The target is a VapC family toxin from a type II toxin-antitoxin system in an unclassified Rhizobium. The site of interest spans two helices with exposed leucines and a neighboring, mostly polar loop. The binder is a nanobody.

Target sequence: MIVDSCILIDVSRGNQAALNFLLHQNERPAISMLTVVEVMRGVRKTSEETLFRALFEKMACVPVDLDISLRAGEYLRRYGPSHGVDLVDAVIASTAISMQKPLATLNLKHFPMFPDLARPY

Starting nanobody: QVQLQESGGGLVQAGGSLRLSCAASGSIASFFSRGWYRQAPGKQRELVAVIIDKAQMSADSVKGRFTISRDNAKNTVYLQMDSLRPEDTAVYYCNAVEVGEGFESYWGQGTQVTVSS

Predicted starting complex, target first:
Amino acid sequence: MIVDSCILIDVSRGNQAALNFLLHQNERPAISMLTVVEVMRGVRKTSEETLFRALFEKMACVPVDLDISLRAGEYLRRYGPSHGVDLVDAVIASTAISMQKPLATLNLKHFPMFPDLARPY
Amino acid sequence: QVQLQESGGGLVQAGGSLRLSCAASGSIASFFSRGWYRQAPGKQRELVAVIIDKAQMSADSVKGRFTISRDNAKNTVYLQMDSLRPEDTAVYYCNAVEVGEGFESYWGQGTQVTVSS
Repeated sequence: MIVDSCILIDVSRGNQAALNFLLHQNERPAISMLTVVEVMRGVRKTSEETLFRALFEKMACVPVDLDISLRAGEYLRRYGPSHGVDLVDAVIASTAISMQKPLATLNLKHFPMFPDLARPY
Repeated sequence: QVQLQESGGGLVQAGGSLRLSCAASGSIASFFSRGWYRQAPGKQRELVAVIIDKAQMSADSVKGRFTISRDNAKNTVYLQMDSLRPEDTAVYYCNAVEVGEGFESYWGQGTQVTVSS
């Protein structure tokens, strides 16, 4: 499972459904390194930083390699203007393909390359 | 294998307090998270409170009334329940999550909490 930043943000806010989803995965959740950057940019308290560091330590943090980058570029060409797909969205989507893992996100409209995508909670 | 044992449930009047305990036994294990869940009749099990590393979080419905804490020396977590209400009536389960190939969940057998008006 590749997890988008919105789910981690919900966890940091004590969202019951997000916590229940994340803590009971059958395999280690994975995130893009760009998701780490996105989440840490928004940190405002030491307690949030401590939580996110503990989460990242136990997740699979996926670097952006050439294959991920090439596919993300194709997604930006295809979907960027029409669907509001930004760089981070494209990299996350490409990472899910490269890892052969489903994507978990609340922002379904940002991932038109996955037409059967559903909210995890 | 890890085993979790809850204690401290019972019958209490509204406005009262209870303290639940959950001792983990077996091998000494490093748990990623410890938590409390509850299930009322006809309802789905819901998270009440959780500790992830040093971060403590609780559901909005119990915030300010329930406090989760732990004693690492005894490998035990506690749920202090104050200002109890009839809607808090449920079976309370403790949970622990260990990190292996995935997130491995361990559950206690549950302890009944009944809050009378």

Numbering is sequential along each chain and follows no antibody scheme. All the structures and outcomes here are computed predictions, and none comes from an experiment.

The starting design is our current lead. Its L47, V50, I52, A55 and M57 cover a hydrophobic patch formed by target L19, L23 and L51. From CDR1, F32 bridges the two helices, while CDR3 follows the loop and Y37, S105 and W107 surround target H24.

## Mutant 1: N95T, F103L, S105P

Problem: N95 grazes target H24, and S105 hydrogen-bonds to it. F103 rests against target L22, L23, P29 and K58, with a backbone hydrogen bond to target Q25. What do N95T, F103L and S105P do to CDR3?

Solution: The mutant ranks worse. L103 reaches target L23, R28 and P29 but loses the backbone bond, while T95 and P105 make no lasting contact. Both the smaller side chain at 103 and the lost serine hydroxyl may contribute.

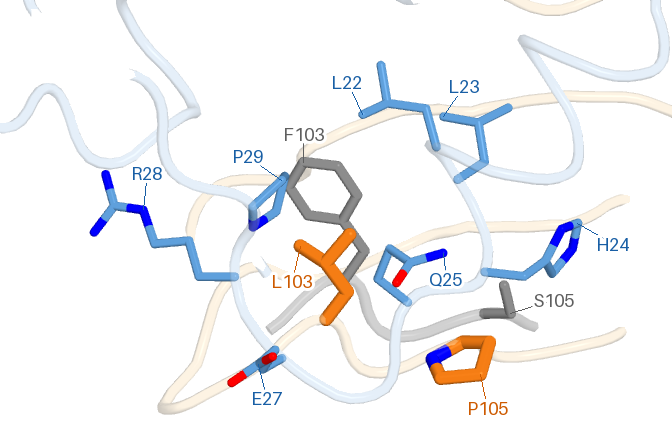
F103L and S105P near target L23, H24 and P29, with old side chains gray, new ones orange and target residues blue. In every panel, a dashed line is a polar contact in that particular model; a bond that most other predictions lack is treated as absent in the text.

## Mutant 2: S33T, V99L, G102P

Problem: S33 brushes target L23, V99 lies against target R28 and K58, and G102 skims the target loop. How do S33T, V99L and G102P fare?

Solution: They are expected to hurt. T33 settles against target L23, but L99 loses target K58, and G100 loses its backbone bond to target R28. Proline may restrict a turn that glycine makes easily.

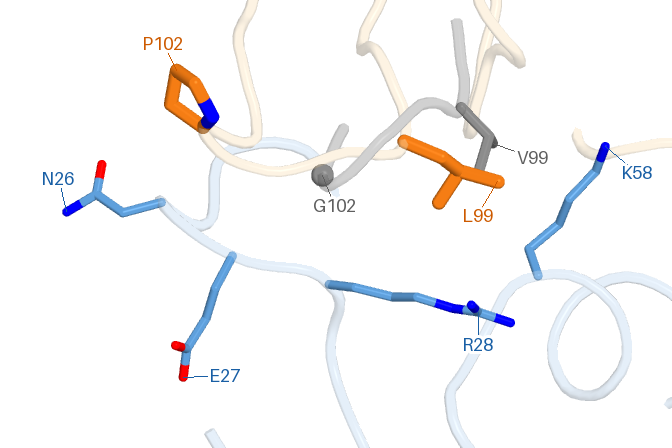
V99L and G102P beside target N26, E27, R28 and K58.

## Mutant 3: V50I, I52Y

Problem: In CDR2, V50 contacts target L19, and I52 contacts target L23 and L51. What happens when V50I and I52Y enlarge both?

Solution: The pair is predicted to be strongly deleterious, and the nanobody cannot be placed reliably. The leucine patch may lack room for the added bulk.

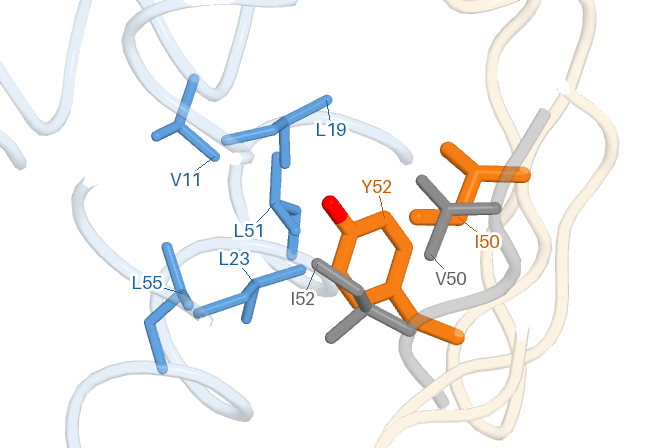
V50I and I52Y among target L19, L23, L51 and L55.

## Mutant 4: I52K, F103A

Problem: I52 and F103 both touch target L23. What follows when I52K introduces a charge and F103A removes a ring?

Solution: Binding is predicted to diminish sharply, with no dependable model of the complex. Lysine probably suits the leucines poorly, and alanine could leave a gap.

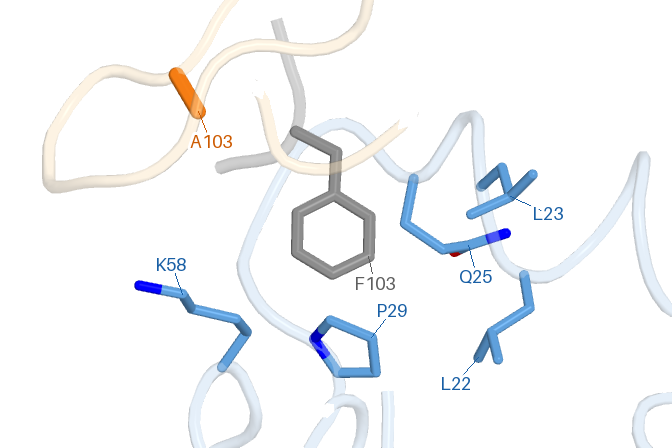
F103A, overlaid on the lead's pose, near target L22, L23, P29 and K58.

## Mutant 5: F32Y, S58H, N95Q

Problem: F32 lies across target L23, A54, L55 and K58. S58 and N95 only graze target G14 and H24, respectively. How do F32Y, S58H and N95Q compare?

Solution: This mutant ranks far worse, and its placement is uncertain. Tyrosine may push a hydroxyl into nonpolar surroundings, though either companion could be responsible.

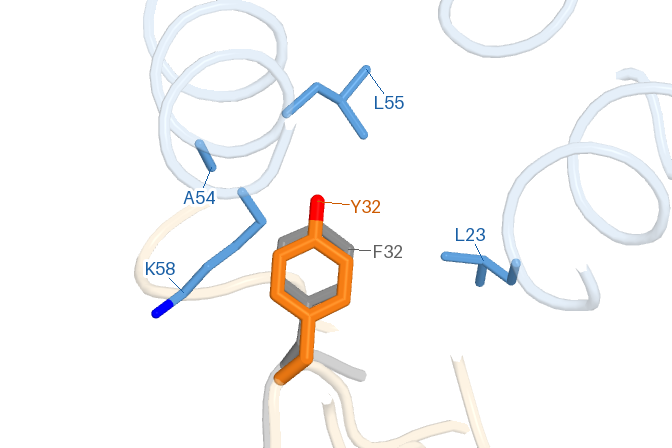
F32Y with target L23, A54, L55 and K58.

## Mutant 6: S33P, G100I, S105I

Problem: S33 brushes target L23, the G100 backbone bonds to target R28, and S105 bonds to target H24. What do S33P, G100I and S105I bring?

Solution: They are predicted to be very harmful, and no trustworthy pose emerges. Proline and branched side chains may distort the binder's loops, and isoleucine cannot supply serine's side-chain hydrogen bond.

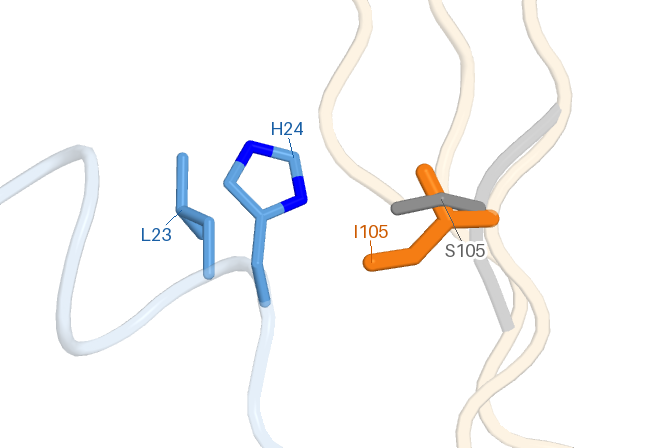
S105I, overlaid on the lead's pose, beside target L23 and H24.

## Mutant 7: F32L, F103S

Problem: The rings of F32 and F103 each contact target L23 and K58. What is the effect of replacing both through F32L and F103S?

Solution: This is expected to hurt badly. L32 keeps those two contacts. S103 hydrogen-bonds to the backbone of target Q25 and E27 but gives up the ring's packing, and two backbone bonds to target R28 disappear. The new polar contacts seem a poor trade for buried hydrophobic surface.

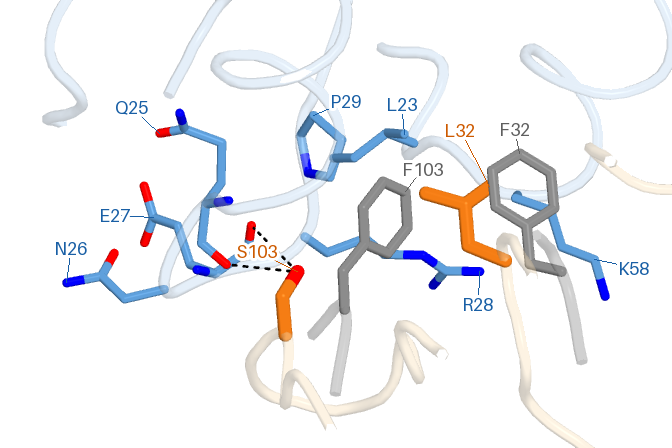
F32L and F103S around target L23, Q25, E27 and K58.

## Mutant 8: F32L, N95T

Problem: F32 spans the target helices, and N95 sits at the edge of target H24. What if F32L is paired with N95T?

Solution: The result is predicted to be neutral, so the lead stays. L32 holds target L23 and K58, and S33 now rests on target L23 too. Leucine appears sufficient here, which points to F103S as the main liability in the previous mutant.

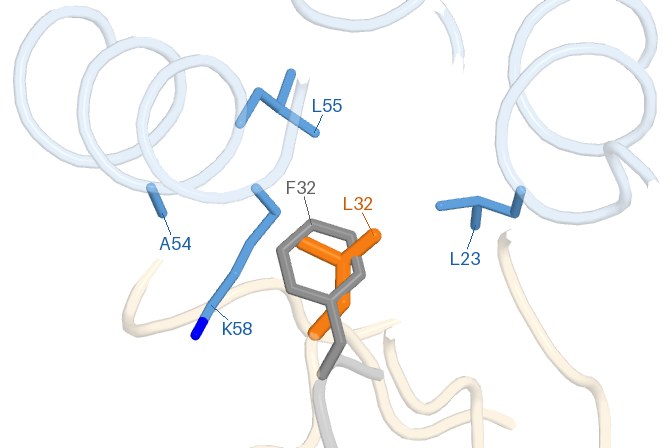
F32L facing target L23, A54, L55 and K58.

## Mutant 9: I52N, G102S, F103N

Problem: I52 covers target L23 and L51, G102 skims the target loop, and F103 sits between target L23 and P29. How do the polar substitutions I52N, G102S and F103N fare?

Solution: They rank far worse and yield no reliable complex. Asparagine is costly to bury without hydrogen-bond partners, which may matter at both hydrophobic positions.

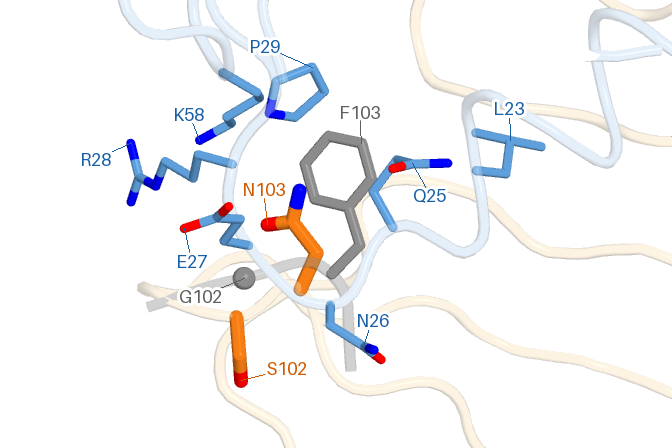
G102S and F103N, overlaid on the lead's pose, near target L23 and Q25 through P29.

## Mutant 10: I28T, V99A

Problem: I28 in CDR1 has no persistent target contact, while V99 touches target R28 and K58. What do I28T and V99A change?

Solution: They are predicted to be harmless but are not kept. A99 retains target K58 and loses target R28, suggesting that this bit of packing is dispensable.

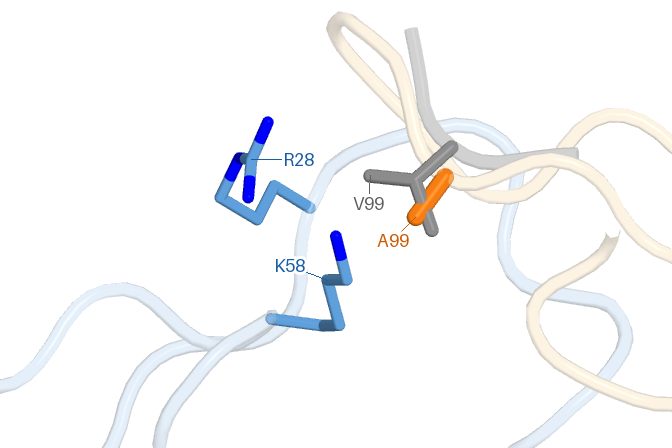
V99A next to target R28 and K58.

## Mutant 11: G100Y, F103W

Problem: G100 bonds through its backbone to target R28, and F103 lies among target L22, L23, P29 and K58. What comes of enlarging both with G100Y and F103W?

Solution: The pair is predicted to boost binding, and this mutant becomes the current lead. W103 hydrogen-bonds to the backbone of target L22 and L23 and packs against target Q25, E27, R28, P29 and K58. V97 gains contact with target L23, whereas Y100 only grazes target R28.

Tryptophan offers a broad ring plus an NH that can donate to backbone carbonyls near a helix end. That makes it the likelier contributor, although the two substitutions are not tested separately.

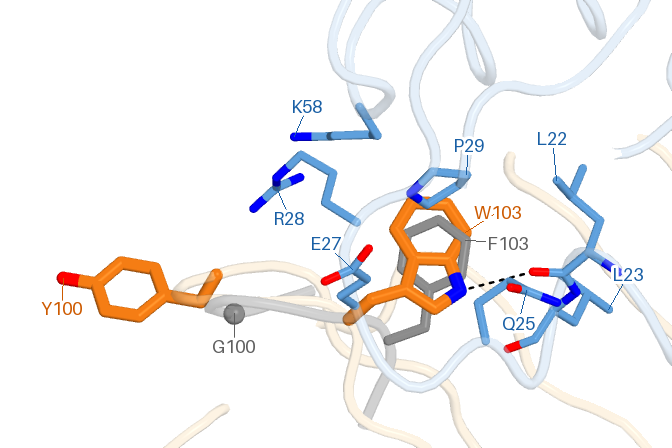
G100Y and F103W with target L22, L23, R28, P29 and K58.

## Mutant 12: S58L, W103S

Problem: In the new lead, S58 makes no regular target contact, and W103 lies between target L23 and the loop. How do S58L and W103S compare?

Solution: They are predicted to be deleterious. L58 finds no partner, while S103 bonds to the backbone of target Q25 and N26. Contacts with target L19 and L51 also thin out. Losing the large ring is the probable cause.

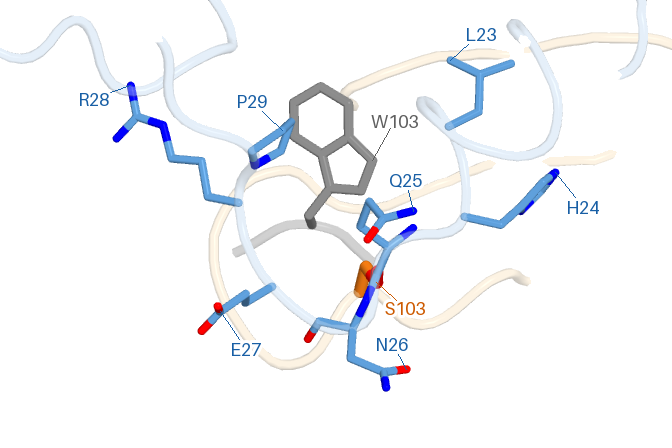
W103S along target residues L23 through P29.

## Mutant 13: Y100R, G102S

Problem: Y100 and G102 both lightly touch target R28. What do Y100R and G102S do?

Solution: The mutant ranks worse, even though R100 makes a backbone bond to target R28. S102 has no lasting contact. Repulsion between the arginines or the loss of a flexible glycine could outweigh the new bond.

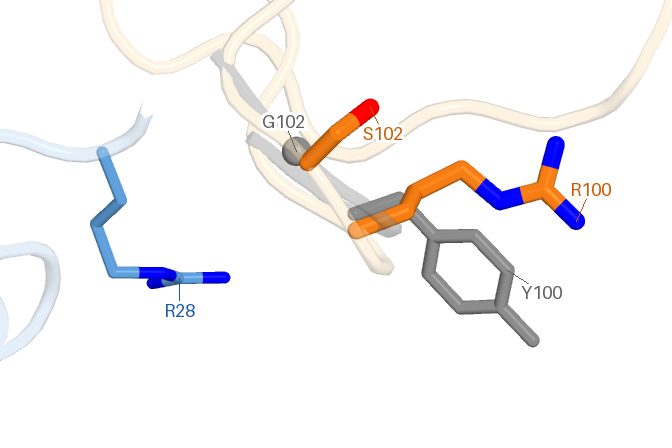
Y100R and G102S beside target R28.

## Mutant 14: I52T, A55V

Problem: I52 and A55 share target L51, and I52 also reaches target L23. What happens when I52T and A55V redistribute bulk in CDR2?

Solution: They are expected to hurt severely, and the binding pose is unresolved. Threonine may cover the leucines too poorly, or valine may crowd the turn.

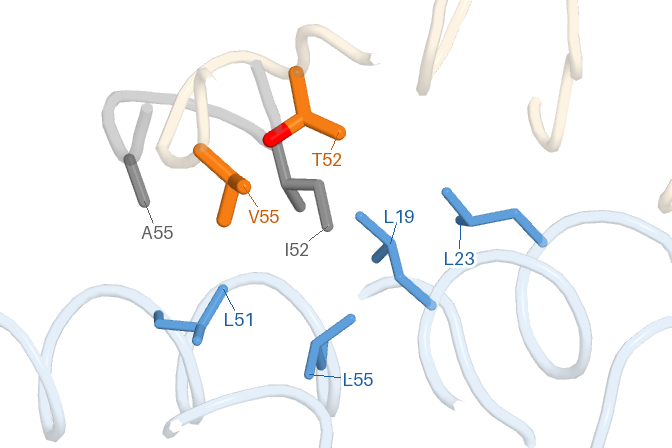
I52T and A55V near target L19, L23, L51 and L55.

## Mutant 15: A55L, A59S

Problem: Also in CDR2, A55 rests on target L51 and A59 brushes target Q16. What about A55L and A59S?

Solution: The mutant ranks about the same, leaving the lead unchanged. Both positions keep their contacts. Position 55 apparently accepts a larger residue, which casts more suspicion on I52T in the previous mutant.

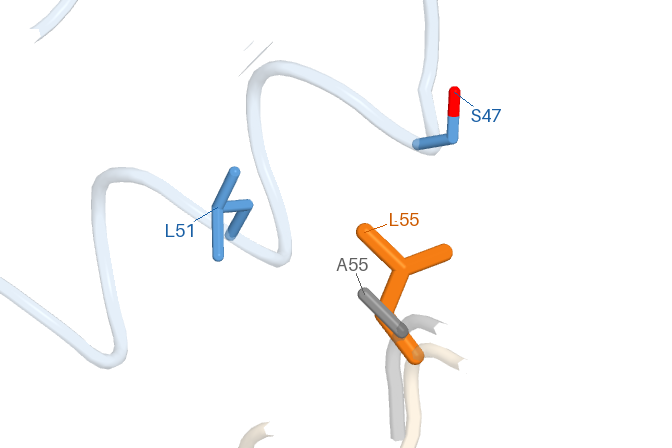
A55L with target S47 and L51.

## Mutant 16: M57Y, V99D, W103V

Problem: M57 contacts target L19, V99 meets target R28 and K58, and W103 bonds to target L22 and L23. How do M57Y, V99D and W103V fare?

Solution: They are predicted to diminish binding greatly. V103 disengages, D99 merely grazes target R28, and S105 and W107 lose target H24. Y57 now touches target S12, G14 and L51, while Y100 takes over some of tryptophan's partners. This suggests a shifted interface that fails to compensate for the missing ring.

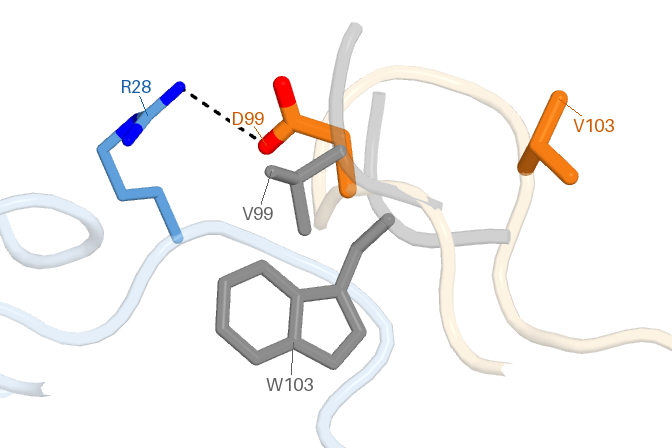
V99D and W103V near target R28, with the lead overlaid on the mutant's pose.

## Mutant 17: I52L, N95D, V99I

Problem: I52 covers target L23 and L51, N95 grazes target H24, and V99 engages target R28 and K58. What do I52L, N95D and V99I do?

Solution: The combination is predicted to be very harmful. L52 and I99 keep the same partners, D95 gains a hydrogen bond to target H24, and Y37 loses one to target N20. These modest changes do not explain so large a drop.

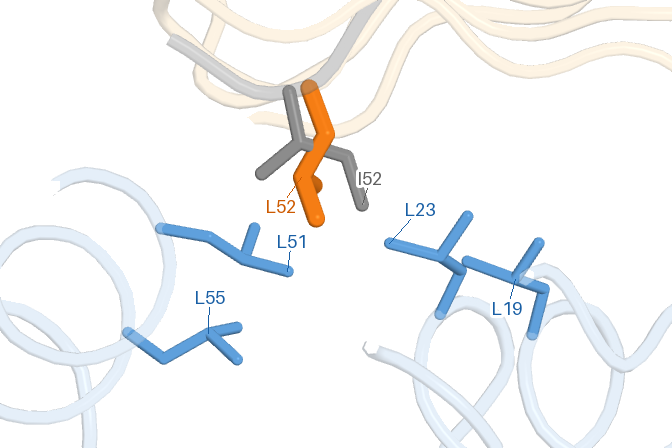
I52L among target L19, L23, L51 and L55.

## Mutant 18: F32L, E101Q, E104I

Problem: F32 contacts target L23, A54, L55 and K58. In CDR3, E101 brushes target R28 and E104 has no steady partner. What results from F32L, E101Q and E104I?

Solution: Together they are predicted to be beneficial, and all three enter the lead. L32 rests on target L55 and K58, S33 covers target L23, and W103 gains target M59 while losing target Q25. Q101 and I104 add no contacts. Since F32L appears earlier in a neutral mutant, the gain may come from removing two negative charges or from leucine fitting better alongside W103.

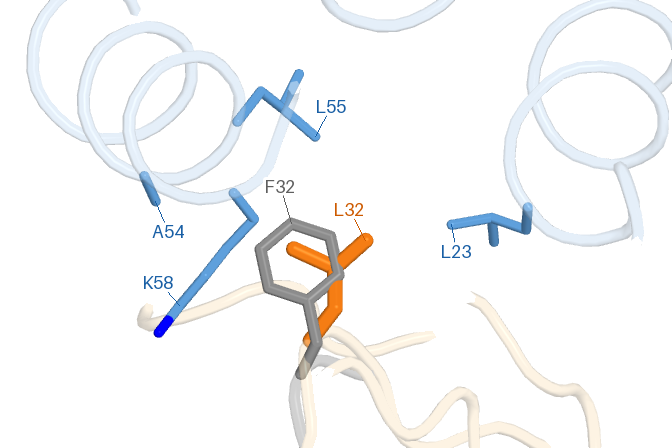
F32L beside target L23, A54, L55 and K58.

## What this target wants

The best design is mutant 18, which carries F32L, G100Y, E101Q, F103W and E104I. It ranks far better than the start, and its interface is predicted with confidence.

Final nanobody: QVQLQESGGGLVQAGGSLRLSCAASGSIASFLSRGWYRQAPGKQRELVAVIIDKAQMSADSVKGRFTISRDNAKNTVYLQMDSLRPEDTAVYYCNAVEVYQGWISYWGQGTQVTVSS

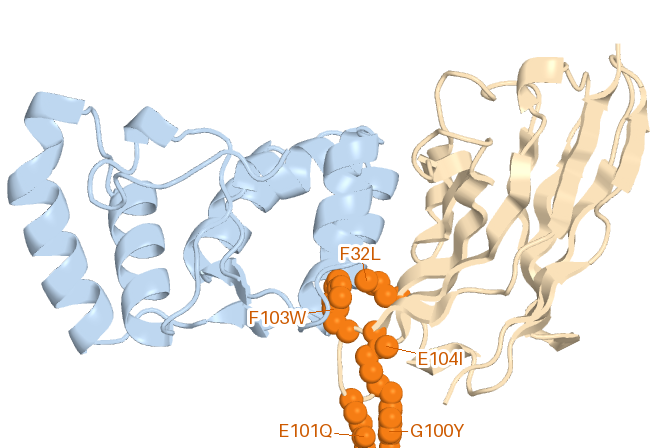
The final complex, with the target pale blue, the binder pale orange and side chains that differ from the start as orange spheres.

The predictions favor a large aromatic at binder position 103, preferably tryptophan, which packs against the target loop while hydrogen-bonding to the backbone of target L22 and L23. They also favor hydrophobic cover for the target's leucines from L47, V50, I52 and M57. Every mutant that shrinks 103 or replaces I52 ranks worse, though each carries other substitutions too.

Around target H24, the favored design keeps the hydrogen bonds from Y37 and S105 and the ring of W107. There is more freedom elsewhere, with leucine tolerated at binder positions 32 and 55, alanine at 99, and uncharged residues at 101 and 104.

On the evidence of these combined substitutions, the predictions argue against polar side chains at 52, small or polar ones at 103, new prolines in the binding loops, and replacing G102.